Q: What is the target?

A: It is a GNAT superfamily N-acetyltransferase from Microbacteriaceae. The site is a stretch of beta sheet with its neighbouring loops and helices.

Q: Here is the target's sequence: MDAETGAMYAVFTNGRTPEQRAAIDDALSVDPAEITDTLLALEDGVAAGTASLRPFGDELEVKKVFVAVPFRGQGLSRRIMLELEGIARVRGVASLVLQTGPLQVPAIRLYESLGYVRIEPYGKYGVIEDTLCFRKVLD

And here is the starting minibinder, of 69 residues: MLRIKRFIGEGRAQDVADVINLFLQKNEKVFITEKDVEKLVKYFEEHKKEYKNMSFDEFMEILLKLVSQ

Predicted structure:
Amino acid sequence: MDAETGAMYAVFTNGRTPEQRAAIDDALSVDPAEITDTLLALEDGVAAGTASLRPFGDELEVKKVFVAVPFRGQGLSRRIMLELEGIARVRGVASLVLQTGPLQVPAIRLYESLGYVRIEPYGKYGVIEDTLCFRKVLD
Amino acid sequence: MLRIKRFIGEGRAQDVADVINLFLQKNEKVFITEKDVEKLVKYFEEHKKEYKNMSFDEFMEILLKLVSQ
Repeated sequence: MDAETGAMYAVFTNGRTPEQRAAIDDALSVDPAEITDTLLALEDGVAAGTASLRPFGDELEVKKVFVAVPFRGQGLSRRIMLELEGIARVRGVASLVLQTGPLQVPAIRLYESLGYVRIEPYGKYGVIEDTLCFRKVLD
Repeated sequence: MLRIKRFIGEGRAQDVADVINLFLQKNEKVFITEKDVEKLVKYFEEHKKEYKNMSFDEFMEILLKLVSQ
């Protein structure tokens, strides 16, 4: 409870109207029915990380990337992202897209190291000031 | 040793995503196993509509009961 509440209010701190906050919440929401794949990373049998895929036009969007704090710093996010790329290639999808916040420096560095490039905000993300969107074209 | 397990299909992939993200993002003090995840997913597949808007505390109470069995 407290972490979820704190994360929401951290997004809403300073300078945003109720209307802006509602638009951001809508843009960040994920309709659960859209998710087609979820990965669970297990370190020695313990749930350590996750990520999901949902369709975005002819592309796939990577959502819900998370590695639990005790398992960070071990390359798990990279392994998860590479697995998602493999799934996308088997499906014949041309590219992967994702959105992240500007303060997510380790995630940004990871995406860039994997060959993702910055793009303009897509879908509903244009309402989020300073959001970062990325695309990787799959060969 | 790292393993990556994939859950496919609407309903199932969705339930797994909700369970994992709720637990892993909000509770850094309790570890759960693959078996625990499977029990939770099965439980929510059988009770999906009844628990759609479940609070974190309610979720943890169910989790603790299921993993203690």

How do they meet?

A: Every structure and outcome here is a computed view of the interface, not a lab measurement. The binder's opening strand pairs, backbone to backbone, with the target strand around Thr38 to Leu42. Its first helix lies across the sheet, and the following loop reaches target Val46 and Pro70. Each design edits the best so far, called the baseline.

Q: Is L2E predicted to hold the target more firmly than the starting design does?

A: No, far less firmly. Binder Leu2, in the opening strand, rests against target Arg79. Glutamate might seem a natural partner for arginine, yet no reliable pose emerges. The spot probably favors nonpolar contact with the arginine's carbon chain.

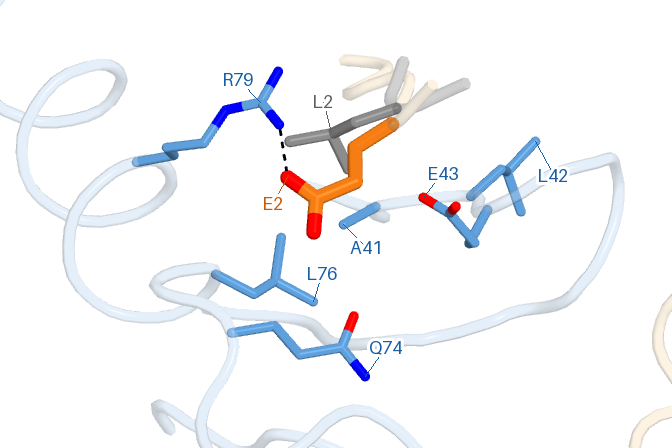
L2E, with the old side chain gray, the new one orange, and target residues including Ala41, Leu76 and Arg79 blue. In every panel, a dashed line is a polar contact in that particular model; the discussion ignores those that don't recur across predictions.

Q: Is M1S a poorer binder in the predictions?

A: No, a better one, and it becomes the baseline. Binder Ser1 keeps methionine's backbone hydrogen bonds to target Asp44, while binder Ile4 loses touch with target Arg79. These contacts don't explain the gain.

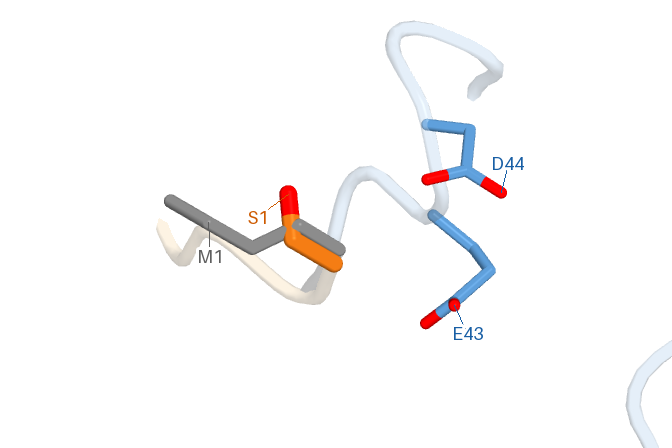
M1S beside target Glu43 and Asp44.

Q: Does L24V/E34T outperform the baseline in predicted binding?

A: No, it falls far short. Binder Leu24 covers target Ala47, Gly49, Phe66 and Ala68, and binder Glu34 leans on target Leu42; the edited binder cannot be placed with confidence. Valine may be too short for that patch, and both new residues are beta-branched, which helices tend to disfavor. Neither edit can be blamed alone.

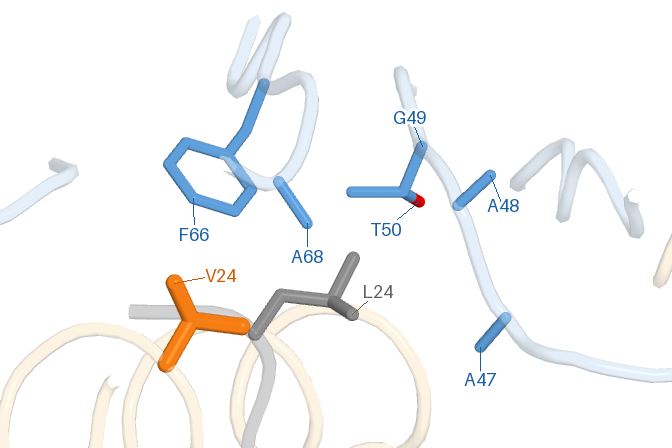
L24V near target Ala47, Gly49, Phe66 and Ala68.

Q: Does L2G give a firmer modelled hold?

A: No, a far weaker one. In the baseline, binder Leu2 touches target Ala41, Leu76 and Arg79. Glycine offers only a backbone hydrogen bond to Arg79, and binder Ser1 loses its bonds to target Asp44. Less packing and more flexibility may fray the strand's end.

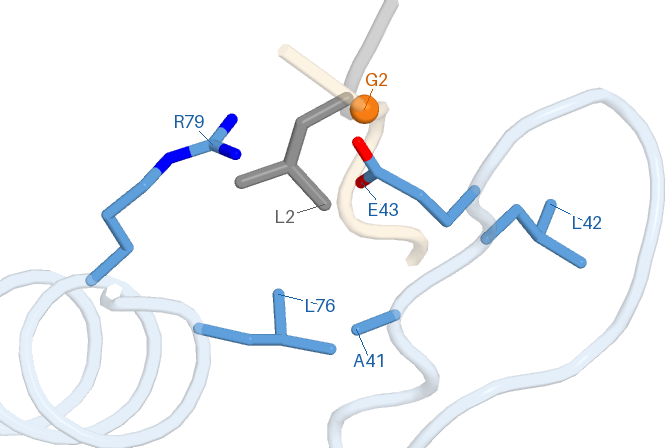
L2G near target Ala41, Leu76 and Arg79.

Q: Is I32T expected to be a poorer binder?

A: Yes, poorer. Like isoleucine, binder Thr32 touches target Ala47 and bonds to its backbone, but its loop neighbour Phe31 loses target Pro70. The smaller, more polar side chain may support this loop less well.

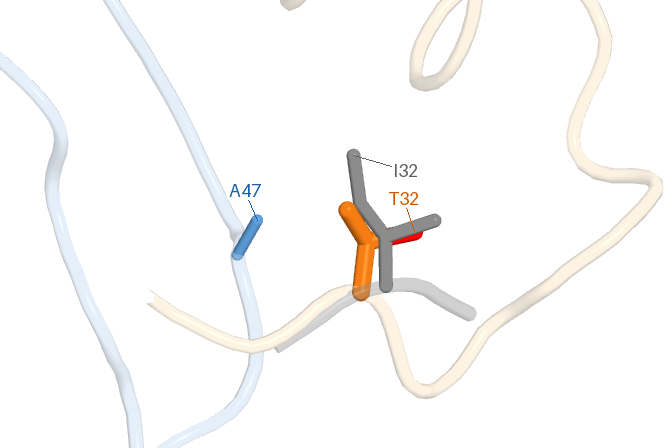
I32T beside target Ala47.

Q: Is it fair to say that A17S beats the baseline in predicted binding?

A: Yes, and it is carried forward. Binder Ala17, in the first helix, touches target Lys64; serine instead meets target Thr38 and hydrogen-bonds to target Ser52. Binder Ile4 also regains target Arg79. A small hydroxyl group seems to suit this polar part of the sheet.

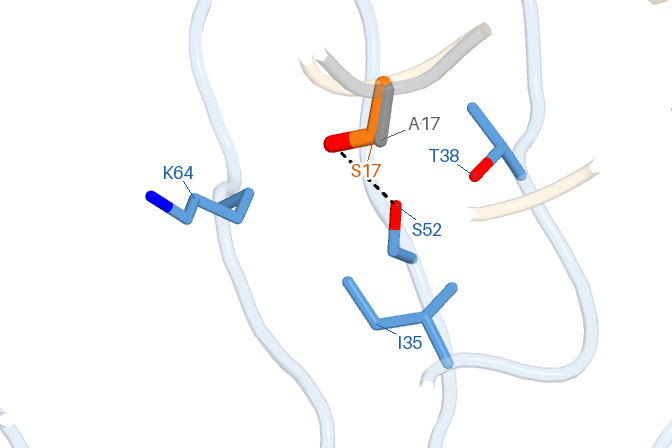
A17S among target Thr38, Ser52 and Lys64.

Q: Would L2V/S68A be expected to grip more firmly?

A: No, less firmly. Binder Leu2 now contacts target Ala41 and Arg79, whereas valine contacts Leu76 and Arg79. Binder position 68 has no lasting target contact either way. Losing Ala41 may matter, though the edits aren't separated.

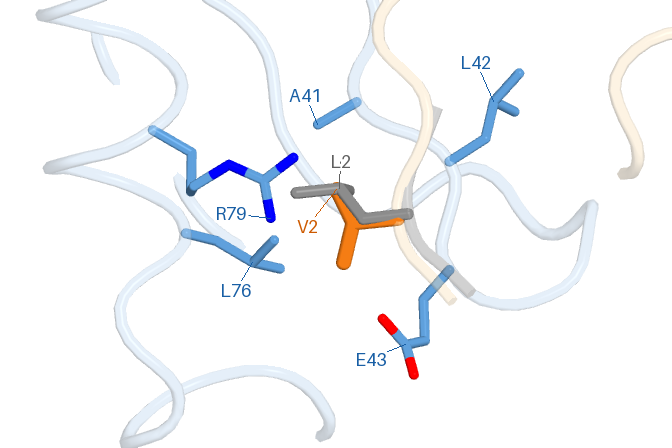
L2V near target Ala41, Leu76 and Arg79.

Q: Does S17L come out as a poorer binder?

A: Yes, it is predicted to be poorer. Binder Leu17 still touches target Thr38 but cannot make serine's bond to target Ser52. Despite new hydrogen bonds elsewhere, binder Ala13 loses its packing against target Ile35, Thr36 and Asp37, suggesting that the bulk shifts the helix.

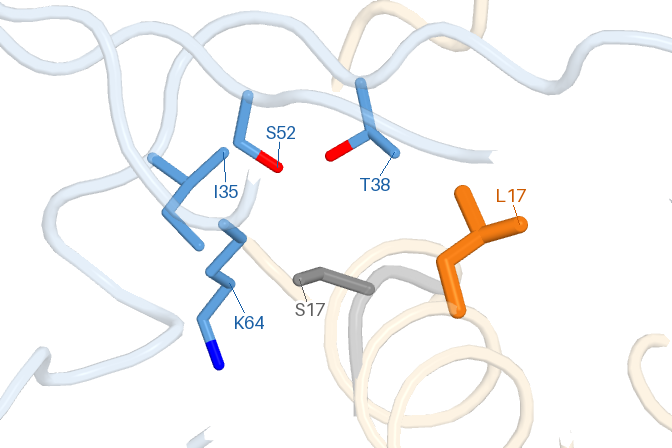
S17L among target Ile35, Thr38 and Ser52.

Q: Does A13M/Q25S outperform the baseline?

A: No, its computed binding is far worse. Binder Ala13 nestles against target Ile35, Thr36 and Asp37, with a backbone hydrogen bond to Thr38; methionine only grazes Thr38. Binder Val16, Ser17 and Ile20 lose packing too, while Ser25 retains glutamine's contact with target Phe66. Crowding at position 13 is plausible, but either edit could contribute.

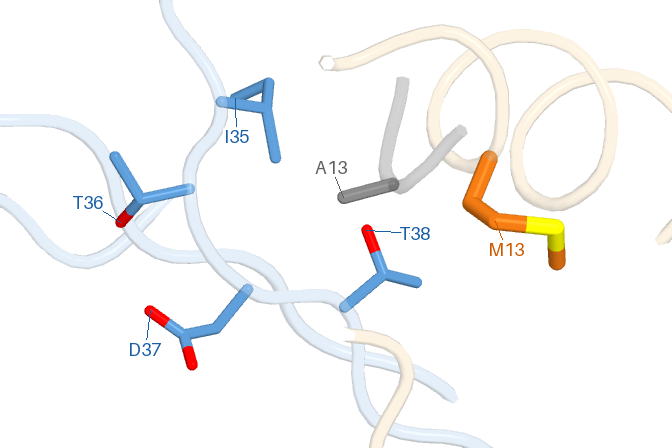
A13M beside target Ile35, Thr36, Asp37 and Thr38.

Q: Does K5Y/L24N leave the target more firmly bound in the model?

A: No, far less firmly, with no dependable pose. In the baseline, binder Lys5 pairs with the backbone of target Leu40, and binder Leu24 covers the nonpolar patch around target Phe66. Burying asparagine's amide there is probably costly, although the tyrosine may share responsibility.

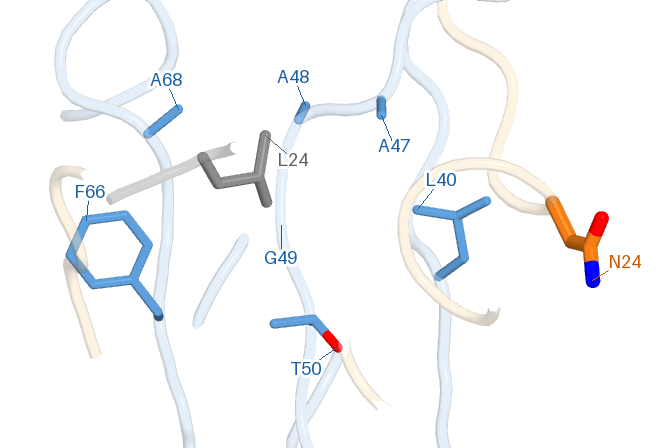
L24N, laid onto the earlier design's pose, near target Ala47, Gly49, Phe66 and Ala68.

Q: Is A13R a poorer predicted binder?

A: Yes, far poorer. Binder Arg13 keeps none of alanine's contacts with target Ile35 through Thr38 and finds no stable replacement. As a lone edit, it suggests that this snug spot cannot house a long, charged side chain.

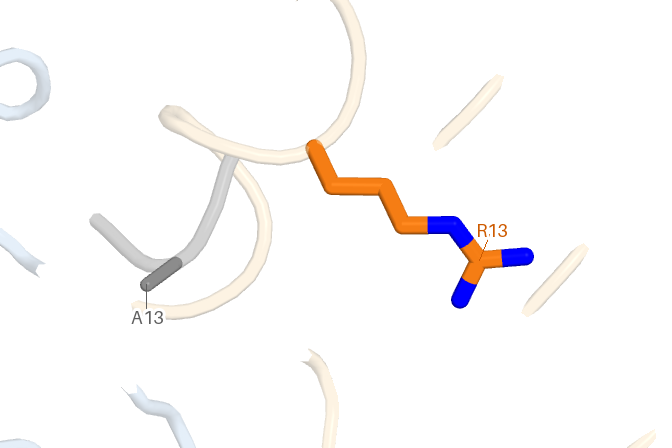
A13R, with the old binder laid onto the new pose and no target residue near enough to draw.

Q: Is E10D/Q25I predicted to surpass the baseline?

A: No, it does far worse. Binder Glu10 brushes target Glu34, Ile35 and Thr36, while the shorter aspartate makes no consistent contact. Binder Ile25 still meets target Phe66, but binder Ala13 loses target Ile35 and Thr36. Either edit might unsettle the helix.

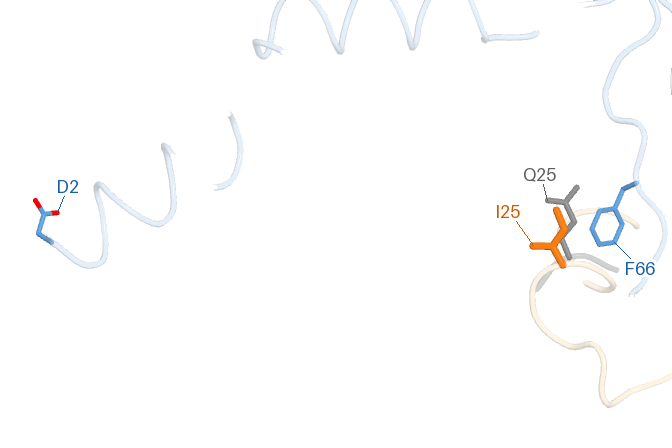
Q25I near target Asp2 and Phe66.

Q: Does I4F tighten the predicted hold?

A: No, it is about as firm, so the baseline stays. Binder Phe4 touches the same target residues as isoleucine: Leu39, Ala41, Arg79, Ile80 and Glu83. Binder Arg6 loses target Leu39, but this groove between strand and helix apparently has room for a ring.

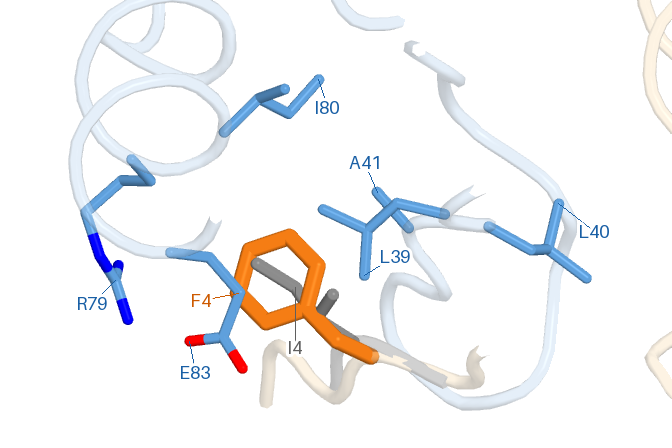
I4F among target Leu39, Ala41, Arg79, Ile80 and Glu83.

Q: Is I4L/I20M modelled as a poorer binder?

A: No, roughly an equivalent one, and it isn't kept. Binder Leu4 retains target Ala41, Ile80 and Glu83 but drops Leu39 and Arg79. Binder Met20, like isoleucine, sits on target Leu40 and Thr50. Both swaps preserve nonpolar character, which may explain the tolerance.

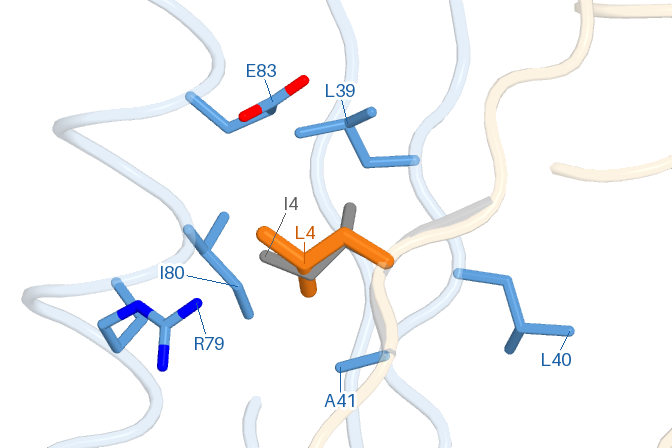
I4L among target Leu39, Ala41, Ile80 and Glu83.

Q: Does F7Y/L22F outperform the baseline in computed binding?

A: Yes, and both edits join the baseline. Binder Tyr7 keeps phenylalanine's backbone bond to target Thr38 and its packing against target Leu40. Binder position 22 has no persistent target contact before or after, and binder Ile32 loses its packing with target Ala47. The contacts neither explain the gain nor show which edit supplies it.

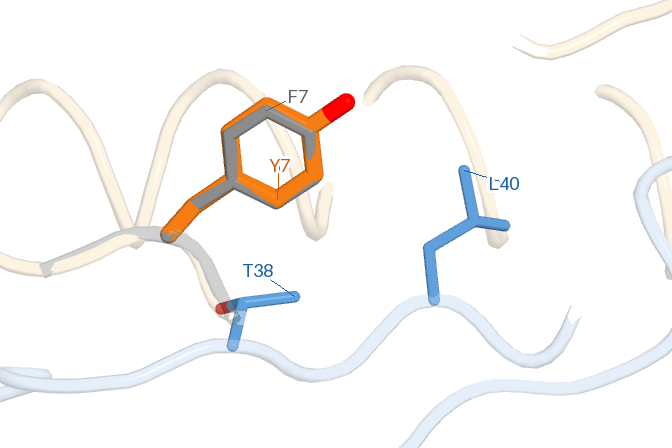
F7Y beside target Thr38 and Leu40.

Q: Is E10R expected to bind more firmly?

A: No, about as firmly, so binder Glu10 stays. Glutamate rests against target Ala33; arginine hydrogen-bonds to that residue's backbone and touches target Thr36. Either charge seems acceptable on a long side chain here.

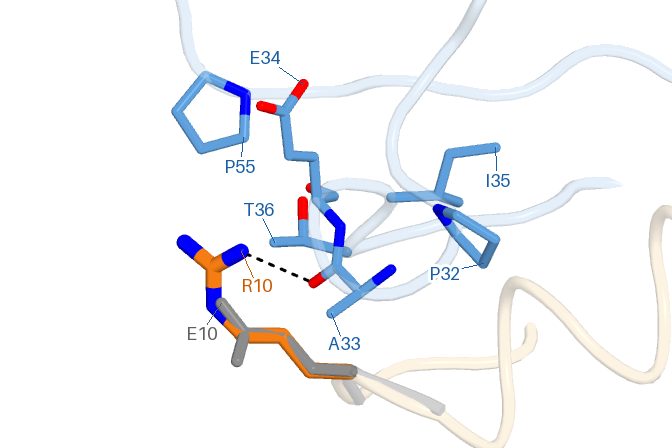
E10R near target Ala33, Glu34 and Thr36.

Q: Which design is best overall?

A: The one carrying M1S/F7Y/A17S/L22F. It is predicted to bind far better than the start, with a confidently modelled interface.

Its sequence is: SLRIKRYIGEGRAQDVSDVINFFLQKNEKVFITEKDVEKLVKYFEEHKKEYKNMSFDEFMEILLKLVSQ

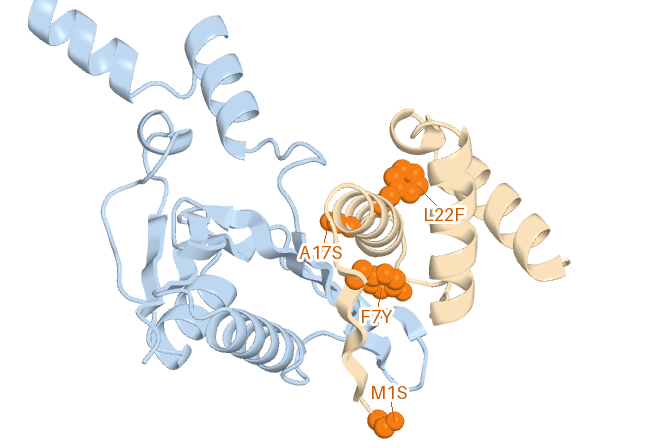
The final complex, with the target pale blue, the binder pale orange, and side chains that differ from the start as orange spheres.

Q: What does this target want from a binder?

A: The predictions favor a strand paired along target Thr38 to Leu42, with leucine at binder position 2, a sizeable nonpolar residue at 4, and an aromatic ring at 7 over target Leu40. Serine is preferred to methionine at position 1, and Tyr7 and Phe22 are supported only as a pair.

On the binder's helix, they favor small residues at 13 and 17, namely alanine and serine, although Ser17's bond to target Ser52 is absent from the final model. Farther along, they favor nonpolar packing from position 20, Leu24 over the patch around target Gly49 and Phe66, and Phe31 and Ile32 in the loop.

They disfavor glutamate or glycine at binder position 2, bulk at 13 or 17, and threonine at 32. Shortening Leu24 or making it polar also looks risky, though that evidence comes only from paired edits.